Side-chain changes in a minibinder against elongation factor 1-beta

The starting design was a helical minibinder of 65 residues, lying with its second and third helices against the strands and loops of elongation factor 1-beta from Thermoplasmatales. All structures and binding outcomes here were computed, not measured.

Target: MVQLRILPESVDVNLKDLRVAITASIEKLCTINEVKEEEIGFGLSALLFSVIVPDEEGKIDSVENAISSVKNVSQVDTRDVTLI

Starting design: QQHPQLSAKLRKKLRQLAKKSKRGRKLAKFLLQLYQRAAAQGPEAAEKAEPIIEYFIEIAKRQQQ

Predicted starting complex, target first:
């Protein structure tokens, strides 16, 4: 299981709309287990996607690239990678 | 000159990040907006924002390597 933290491009980005867009970009690439908003402070939040990605070379990169191509994304950080 | 007190070190890092790529420019914009929100709450909040900004810059630097 992979945790992906996504920062919006600006403070004005609607995180609900961003979540929908990211989901559409990756739903055929992985299984989405959970989506949360993570507070980063000062009234701002990041999105946290917990996804199941096949443990094959390049698969995690494909998910990251898809999210990075979504409008209004400024950073995609792959955290904790747990094999299932 | 007395700008909102983002450290000169972090200002330089954000400028370098913005020059390297379009993604770097987007991230630098977001992080400056985060600082502006913190500074609007007061100098203590602005000070707390600096390590947060540095953290996200360090992530971006690793991704560029």
């Amino acid at each position: 299981m992979v945790q992906l933290r996504i920062l919006p491009e600006s403070v004005d980005v609607n995180l609900k709309d961003l979540r929908v867009a990211i989901t559409a970009s990756i739903e055929k690439l992985c299984t989405i287990n959970e989506v949360k908003e993570e507070e980063i402070g000062f009234g701002l939040s990041a999105l946290l996607f917990s996804v199941i990605v096949p443990d094959e070379e390049g698969k995690i990169d494909s998910v990251e690239n898809a999210i990075s191509s979504v409008k209004n994304v400024s950073q995609v950080d792959t955290r904790d990678v747990t094999l299932i | 000159q007395q700008h909102p007190q983002l450290s000169a070190k972090l200002r330089k890092k954000l400028r370098q990040l913005a020059k390297k790529s379009k993604r770097g420019r987007k991230l630098a914009k977001f992080l400056l907006q985060l600082y502006q929100r913190a500074a609007a709450q007061g100098p203590e909040a602005a000070e707390k924002a600096e390590p947060i900004i540095e953290y996200f810059i360090e992530i971006a630097k690793r991704q560029q390597q």

From helix 2, Phe30 lay across the target's Leu7 to Val11 stretch and Ile40, while Phe56 met Leu7 and Ile40 from helix 3. The binder's Leu34, Ala38, Ala45, Ala49 and Ile52 gathered around Phe42, on a target loop. This design was the initial baseline.

In the first trial, the R23Q, F30Q and I59H variant seemed, as modelled, to bind far less strongly than the baseline. It had no reliable placement on the target. Phe30 had packed broadly and Ile59 had rested on the target's Gln75 and Asp77, so making both polar plausibly removed needed hydrophobic surface.

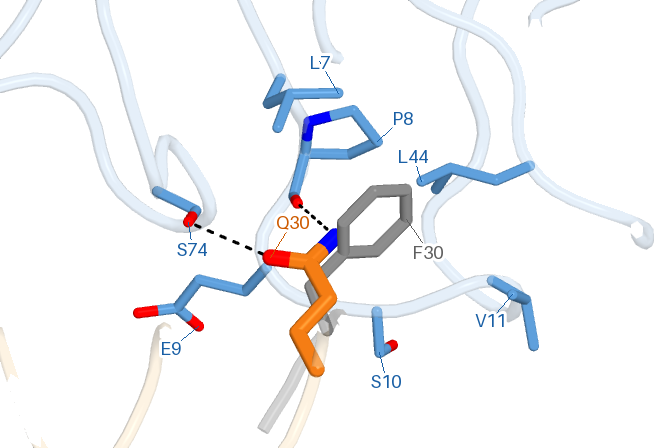
F30Q, with the old side chain gray, the new one orange and target residues, including Leu7 to Val11, blue. Only one of the repeated predictions is pictured each time, with dashes for its possible hydrogen bonds; only those that persist from model to model count as bonds in the text.

The binder with L27I, L34M, Y55R and F56I was predicted to underperform the baseline. Its pose was uncertain. Replacing Tyr55, which had hydrogen-bonded to the target's Arg5, with arginine may have brought like charges together, though three packing residues changed shape as well.

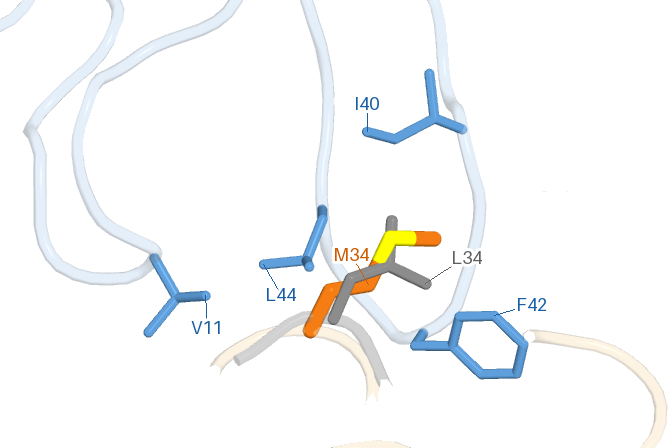
L34M beside the target's Ile40, Phe42 and Leu44.

Computed affinity after L34H, A38G and F56H stood below that of the baseline. His34 still packed on the target's Phe42 loop, and His56 hydrogen-bonded to its Arg5 and Gln75. But Gly38 hardly reached Phe42, the binder's Ile52 came off it, and Tyr55 lost its bond to Arg5. The new polar contacts apparently did not repay those losses.

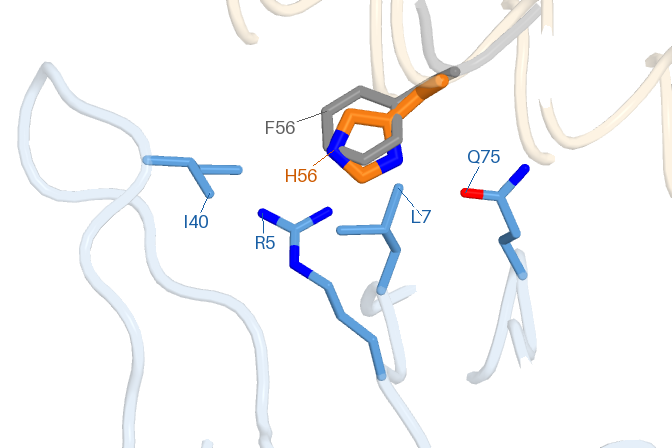
F56H among the target's Arg5, Leu7, Ile40 and Gln75.

Introducing F30L, Q33Y, L34V and F56L gave a decline in predicted binding. Val34 kept its predecessor's partners, but Tyr33 lost the hydrogen bond to the target's Val11 backbone, and neither new leucine reached its Ile40. Shrinking both phenylalanines at once may have left that patch underfilled.

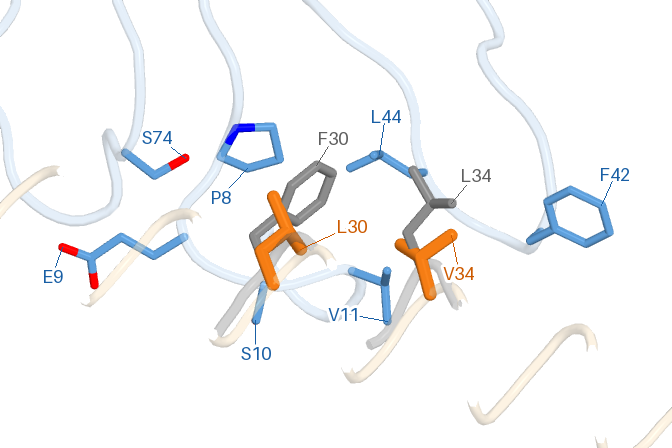
F30L and L34V with the target's Ser10, Phe42 and Leu44.

Next came R23Y, K26Y, A38I and A60S, and modelled affinity fell far below the baseline. No dependable complex emerged. Lys26 had lain against the target's Glu9 and Ser74, and Ala38 against its Phe42, so added bulk at either site might have been hard to accommodate.

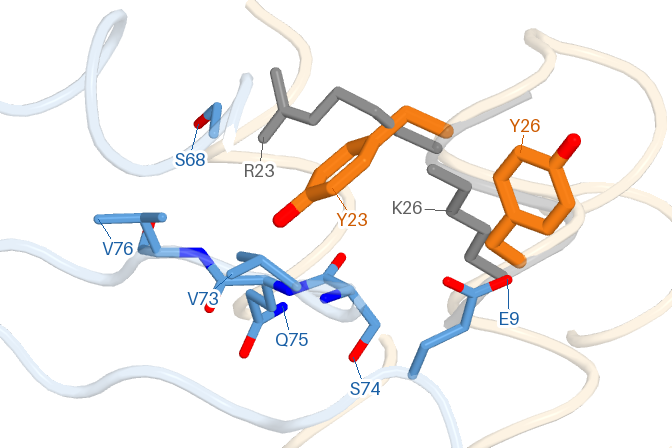
K26Y and R23Y, overlaid on the earlier pose, near the target's Glu9, Ser68 and Ser74.

The F30N, L34I and Y55L variant appeared in the prediction to bind much more weakly than the baseline. It could not be placed with confidence. A short amide probably covered Phe30's broad footprint poorly, and Leu55 had no hydroxyl to offer the target's Arg5.

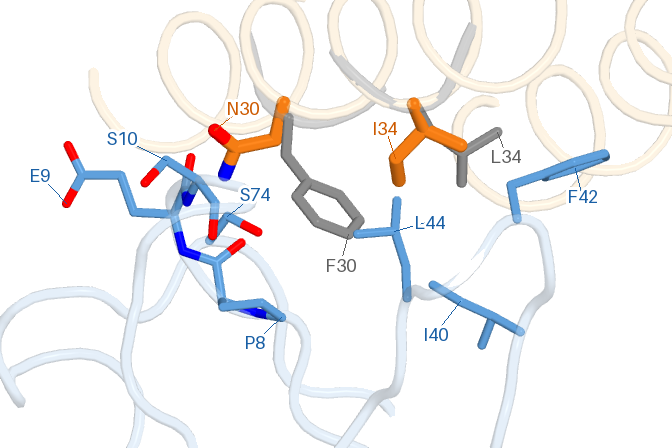
F30N and L34I, overlaid on the earlier pose, with the target's Pro8, Ile40 and Phe42.

The binder with K29H, A60S and Q63N roughly matched the baseline in predicted affinity and was not kept. His29 gained a hydrogen bond to the target's Glu9 backbone, Asn63 preserved the one to its Val76, and Ser60 remained marginal. An extra bond at the rim often earns little, because water competes for the same groups.

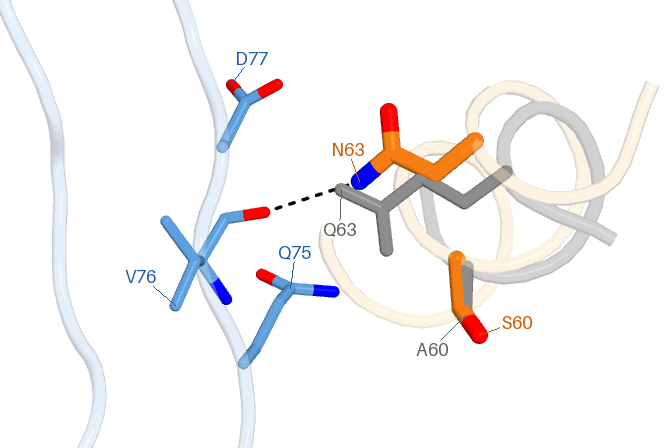
Q63N and A60S beside the target's Gln75, Val76 and Asp77.

Predicted affinity after L34F, A49E and A60G stood far below the baseline's. The pose was unresolved, but Leu34 and Ala49 had both touched the target's Phe42. A larger ring could have crowded that pocket, and a carboxylate would be costly to bury there.

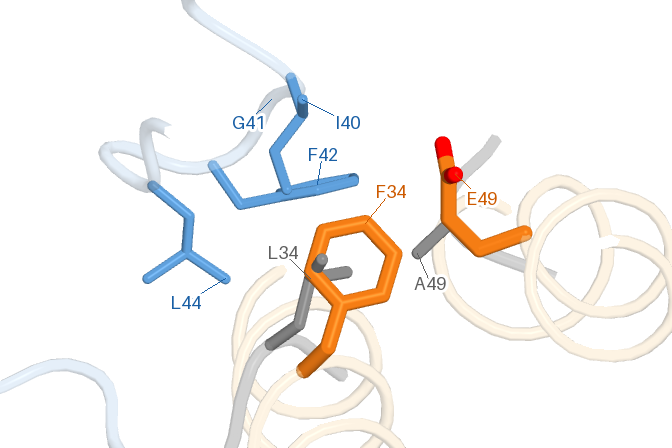
L34F and A49E around the target's Ile40, Phe42 and Leu44.

Introducing K26E, F30H, I52N and F56Y brought a steep decline in computed binding. With no trustworthy pose, the causes could only be inferred. Glu26 may have repelled the target's Glu9, while His30 and Asn52 made two hydrophobic contacts more polar.

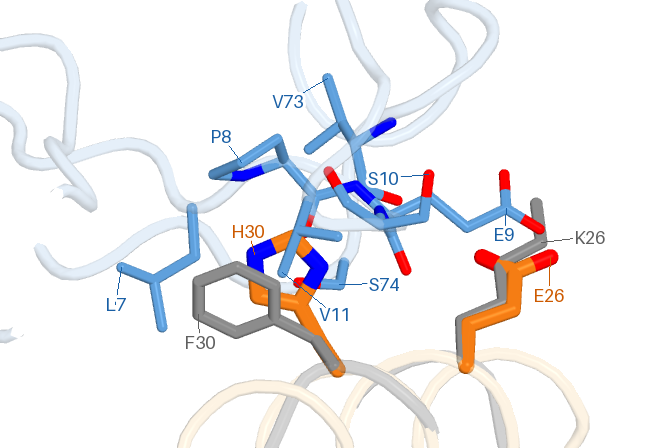
F30H and K26E, overlaid on the earlier pose, near the target's Leu7 to Val11 and Ser74.

The next trial combined F30L, K48E and F56Y, and predicted affinity was neither clearly raised nor lowered. Leu30 packed on the target's Leu7, Glu9, Ser10 and Leu44, and Tyr56 kept the old ring's contacts while adding the target's Arg5. Glu48 only grazed its Phe42. Binder position 30 thus seemed not to require a ring. The starting design remained the baseline.

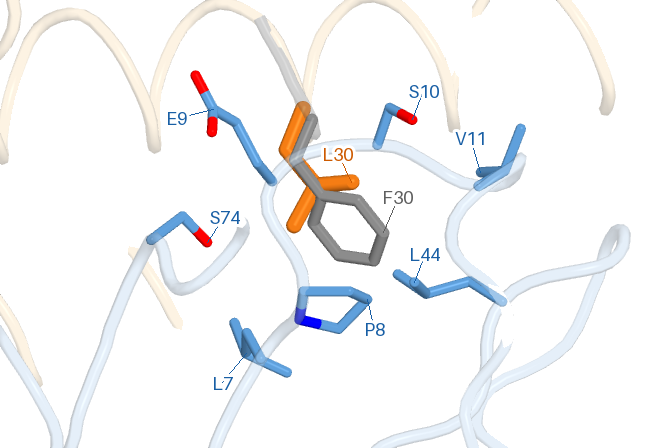
F30L against the target's Leu7 to Val11 and Leu44.

The R23Q and E58D variant seemed, as modelled, to bind more strongly, and became the baseline. Where Arg23 had only brushed the target, Gln23 hydrogen-bonded to the backbone of its Val73 and Ser74 and packed on Ser74. An amide suits exposed backbone, and Asp58 made no lasting contact, so Gln23 was the likelier contributor. Its companions had presumably masked it in the first trial.

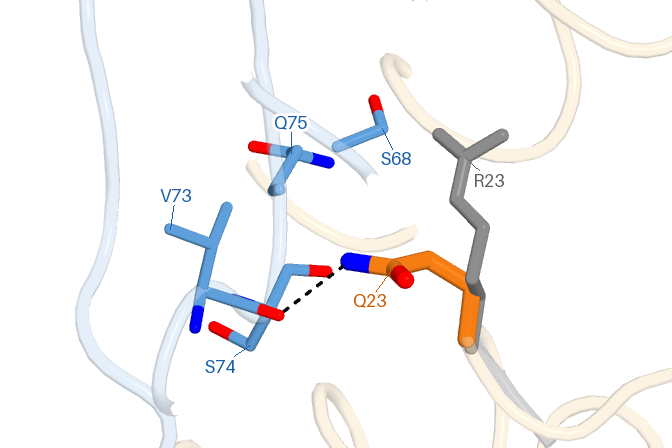
R23Q beside the target's Ser68, Val73 and Ser74.

The binder with K29R, F30L and L34V was predicted to outbind that baseline, and all three substitutions were carried forward. Leu30 again spanned the target's Leu7 and Leu44, Val34 held its Phe42 and Leu44, and Arg29 skimmed its Glu9. The binder's Arg37 traded packing on Leu44 for a hydrogen bond to the Phe42 backbone, perhaps given room by the smaller residues. Leu30 and Val34 had earlier fared worse alongside Q33Y and F56L, so context evidently mattered.

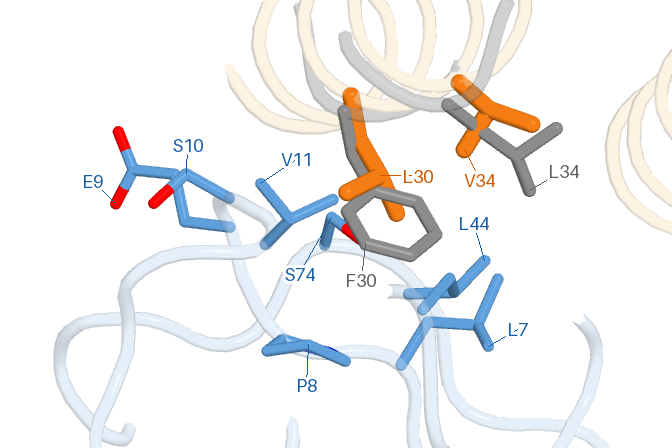
F30L and L34V with the target's Leu7 to Val11 and Leu44.

Computed affinity after L30H and Q33L stood far below the new baseline's. No convincing pose was found. Leu33 could not supply the side-chain hydrogen bond to the target's Val11 backbone, and once again a polar residue at binder position 30 accompanied a large loss.

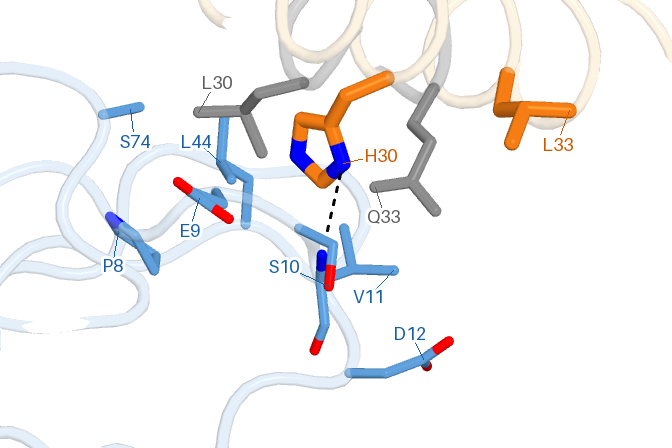
L30H and Q33L near the target's Pro8 to Asp12.

Introducing Q2P, Q5R, E50I and I53A gave an improvement in predicted binding, and this became the baseline. None of these positions, two in the opening loop and two in helix 3, touched the target steadily before or after. The contacts did not explain the gain.

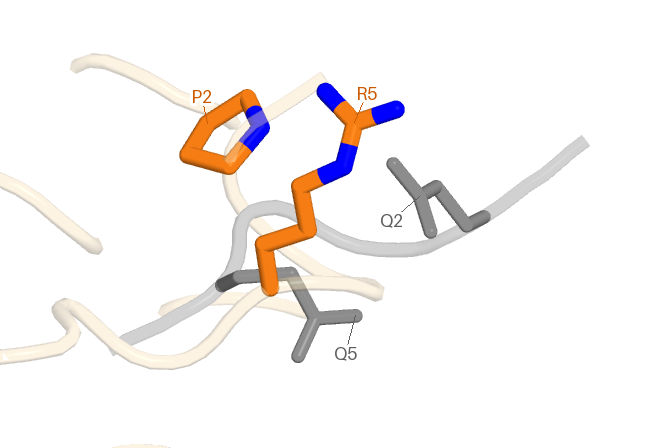
Q2P and Q5R, with the old binder overlaid on the new pose and no target residue close enough to draw.

Then came A45Q, A60T and Q63E, and modelled affinity was sharply lowered. Gln45 still packed on the target's Phe42, and Thr60 gained a hydrogen bond to its Gln75, but the binder's Ile59 lost its packing there. Glu63 gave up the bond to the target's Val76 backbone and sat near its Asp77, making charge repulsion a likely contributor.

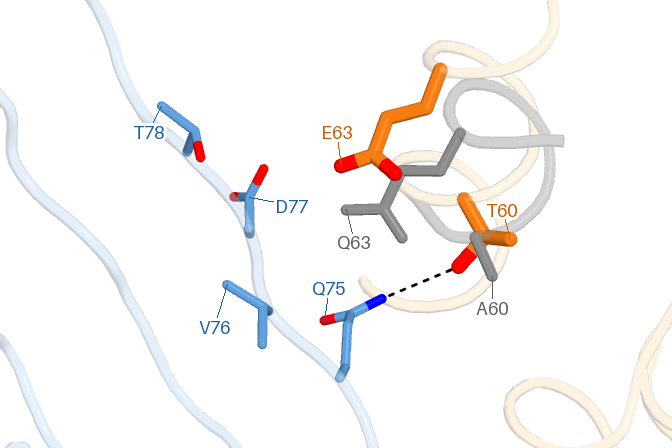
Q63E and A60T along the target's Gln75 to Thr78.

The Q1S, A45G and E54N variant appeared in the prediction to bind more strongly than the baseline, and replaced it. Gly45 largely withdrew from the target's Phe42, while the binder's Lys48 now packed on it. Removing a methyl group may have let the lysine's aliphatic stem settle there, although indirect effects of Ser1 and Asn54, both off the interface, could not be excluded.

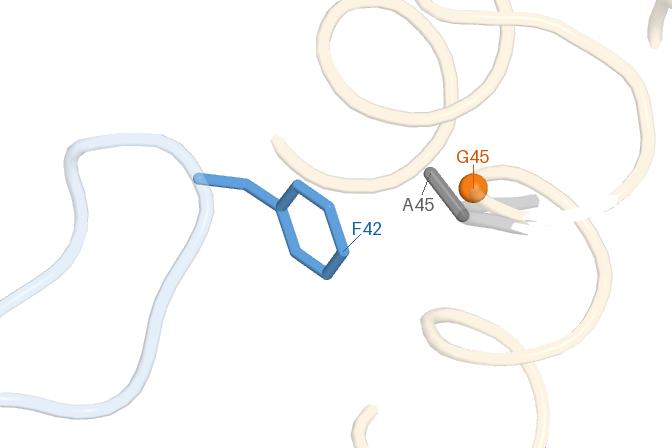
A45G beside the target's Phe42.

The binder with R11M and Q64N about matched the baseline in computed affinity and was not adopted. Neither position engaged the target consistently with either side chain, in keeping with that result.

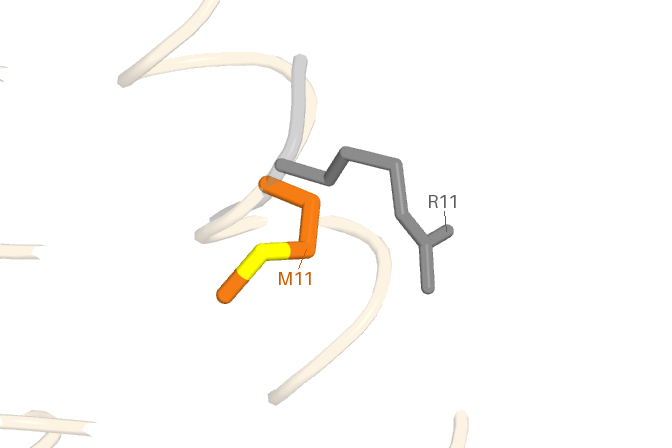
R11M, with no target residue near enough to show.

Predicted affinity after Q33V, A38W, I52W and A60M stood far below the baseline's. The variant had no settled pose. Gln33 had been hydrogen-bonding to the target's Asp12 and Val11 backbone, which valine's side chain cannot do, and two tryptophans probably overfilled the space around the target's Phe42.

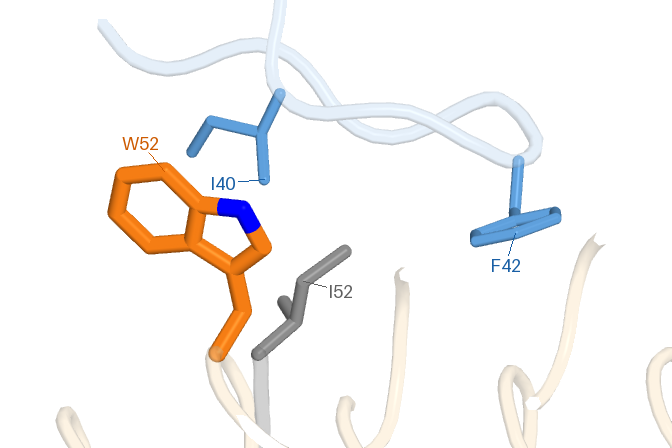
I52W, overlaid on the earlier pose, with the target's Ile40 and Phe42.

The best design overall carried Q1S, Q2P, Q5R, R23Q, K29R, F30L, L34V, A45G, E50I, I53A, E54N and E58D. It was predicted to bind far better than the start, with a confidently modelled interface.

Final design: SPHPRLSAKLRKKLRQLAKKSKQGRKLARLLLQVYQRAAAQGPEGAEKAIPIANYFIDIAKRQQQ

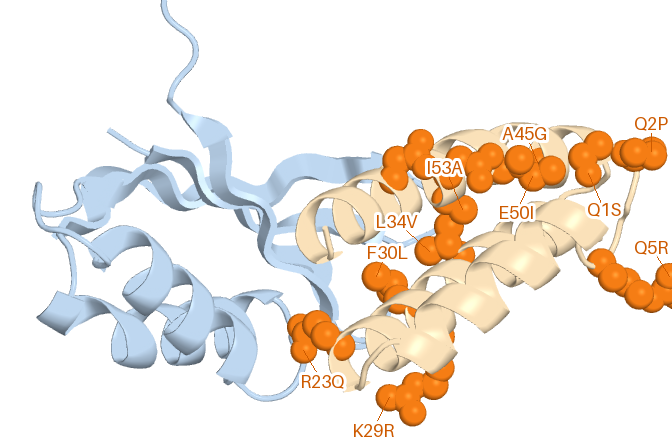
The final complex, with the target pale blue, the binder pale orange and side chains that differ from the start as orange spheres.

Because substitutions always came in groups, individual preferences remain inferences. The predictions favored a hydrophobic centre on the binder: leucine or phenylalanine at 30 against the target's Leu7 and the adjoining loop, and phenylalanine or tyrosine at 56 over its Leu7 and Ile40. Around the target's Phe42 they favored compact nonpolar binder residues, namely Val34, Ala38, Ala49 and Ile52, flanked by Arg37, Gln41 and Lys48.

At the rim they favored amides bonding to target backbone: Gln23 to Val73 and Ser74, Gln33 to Val11, and glutamine or asparagine at 63 to Val76. In the final model the binder's Arg29 also formed a salt bridge with the target's Glu9, and Tyr55 bonded to its Arg5. The predictions disfavored designs with a polar residue at 30, large rings or buried charge in the Phe42 pocket, a lost amide at 33, or an acid facing the target's Glu9 or Asp77.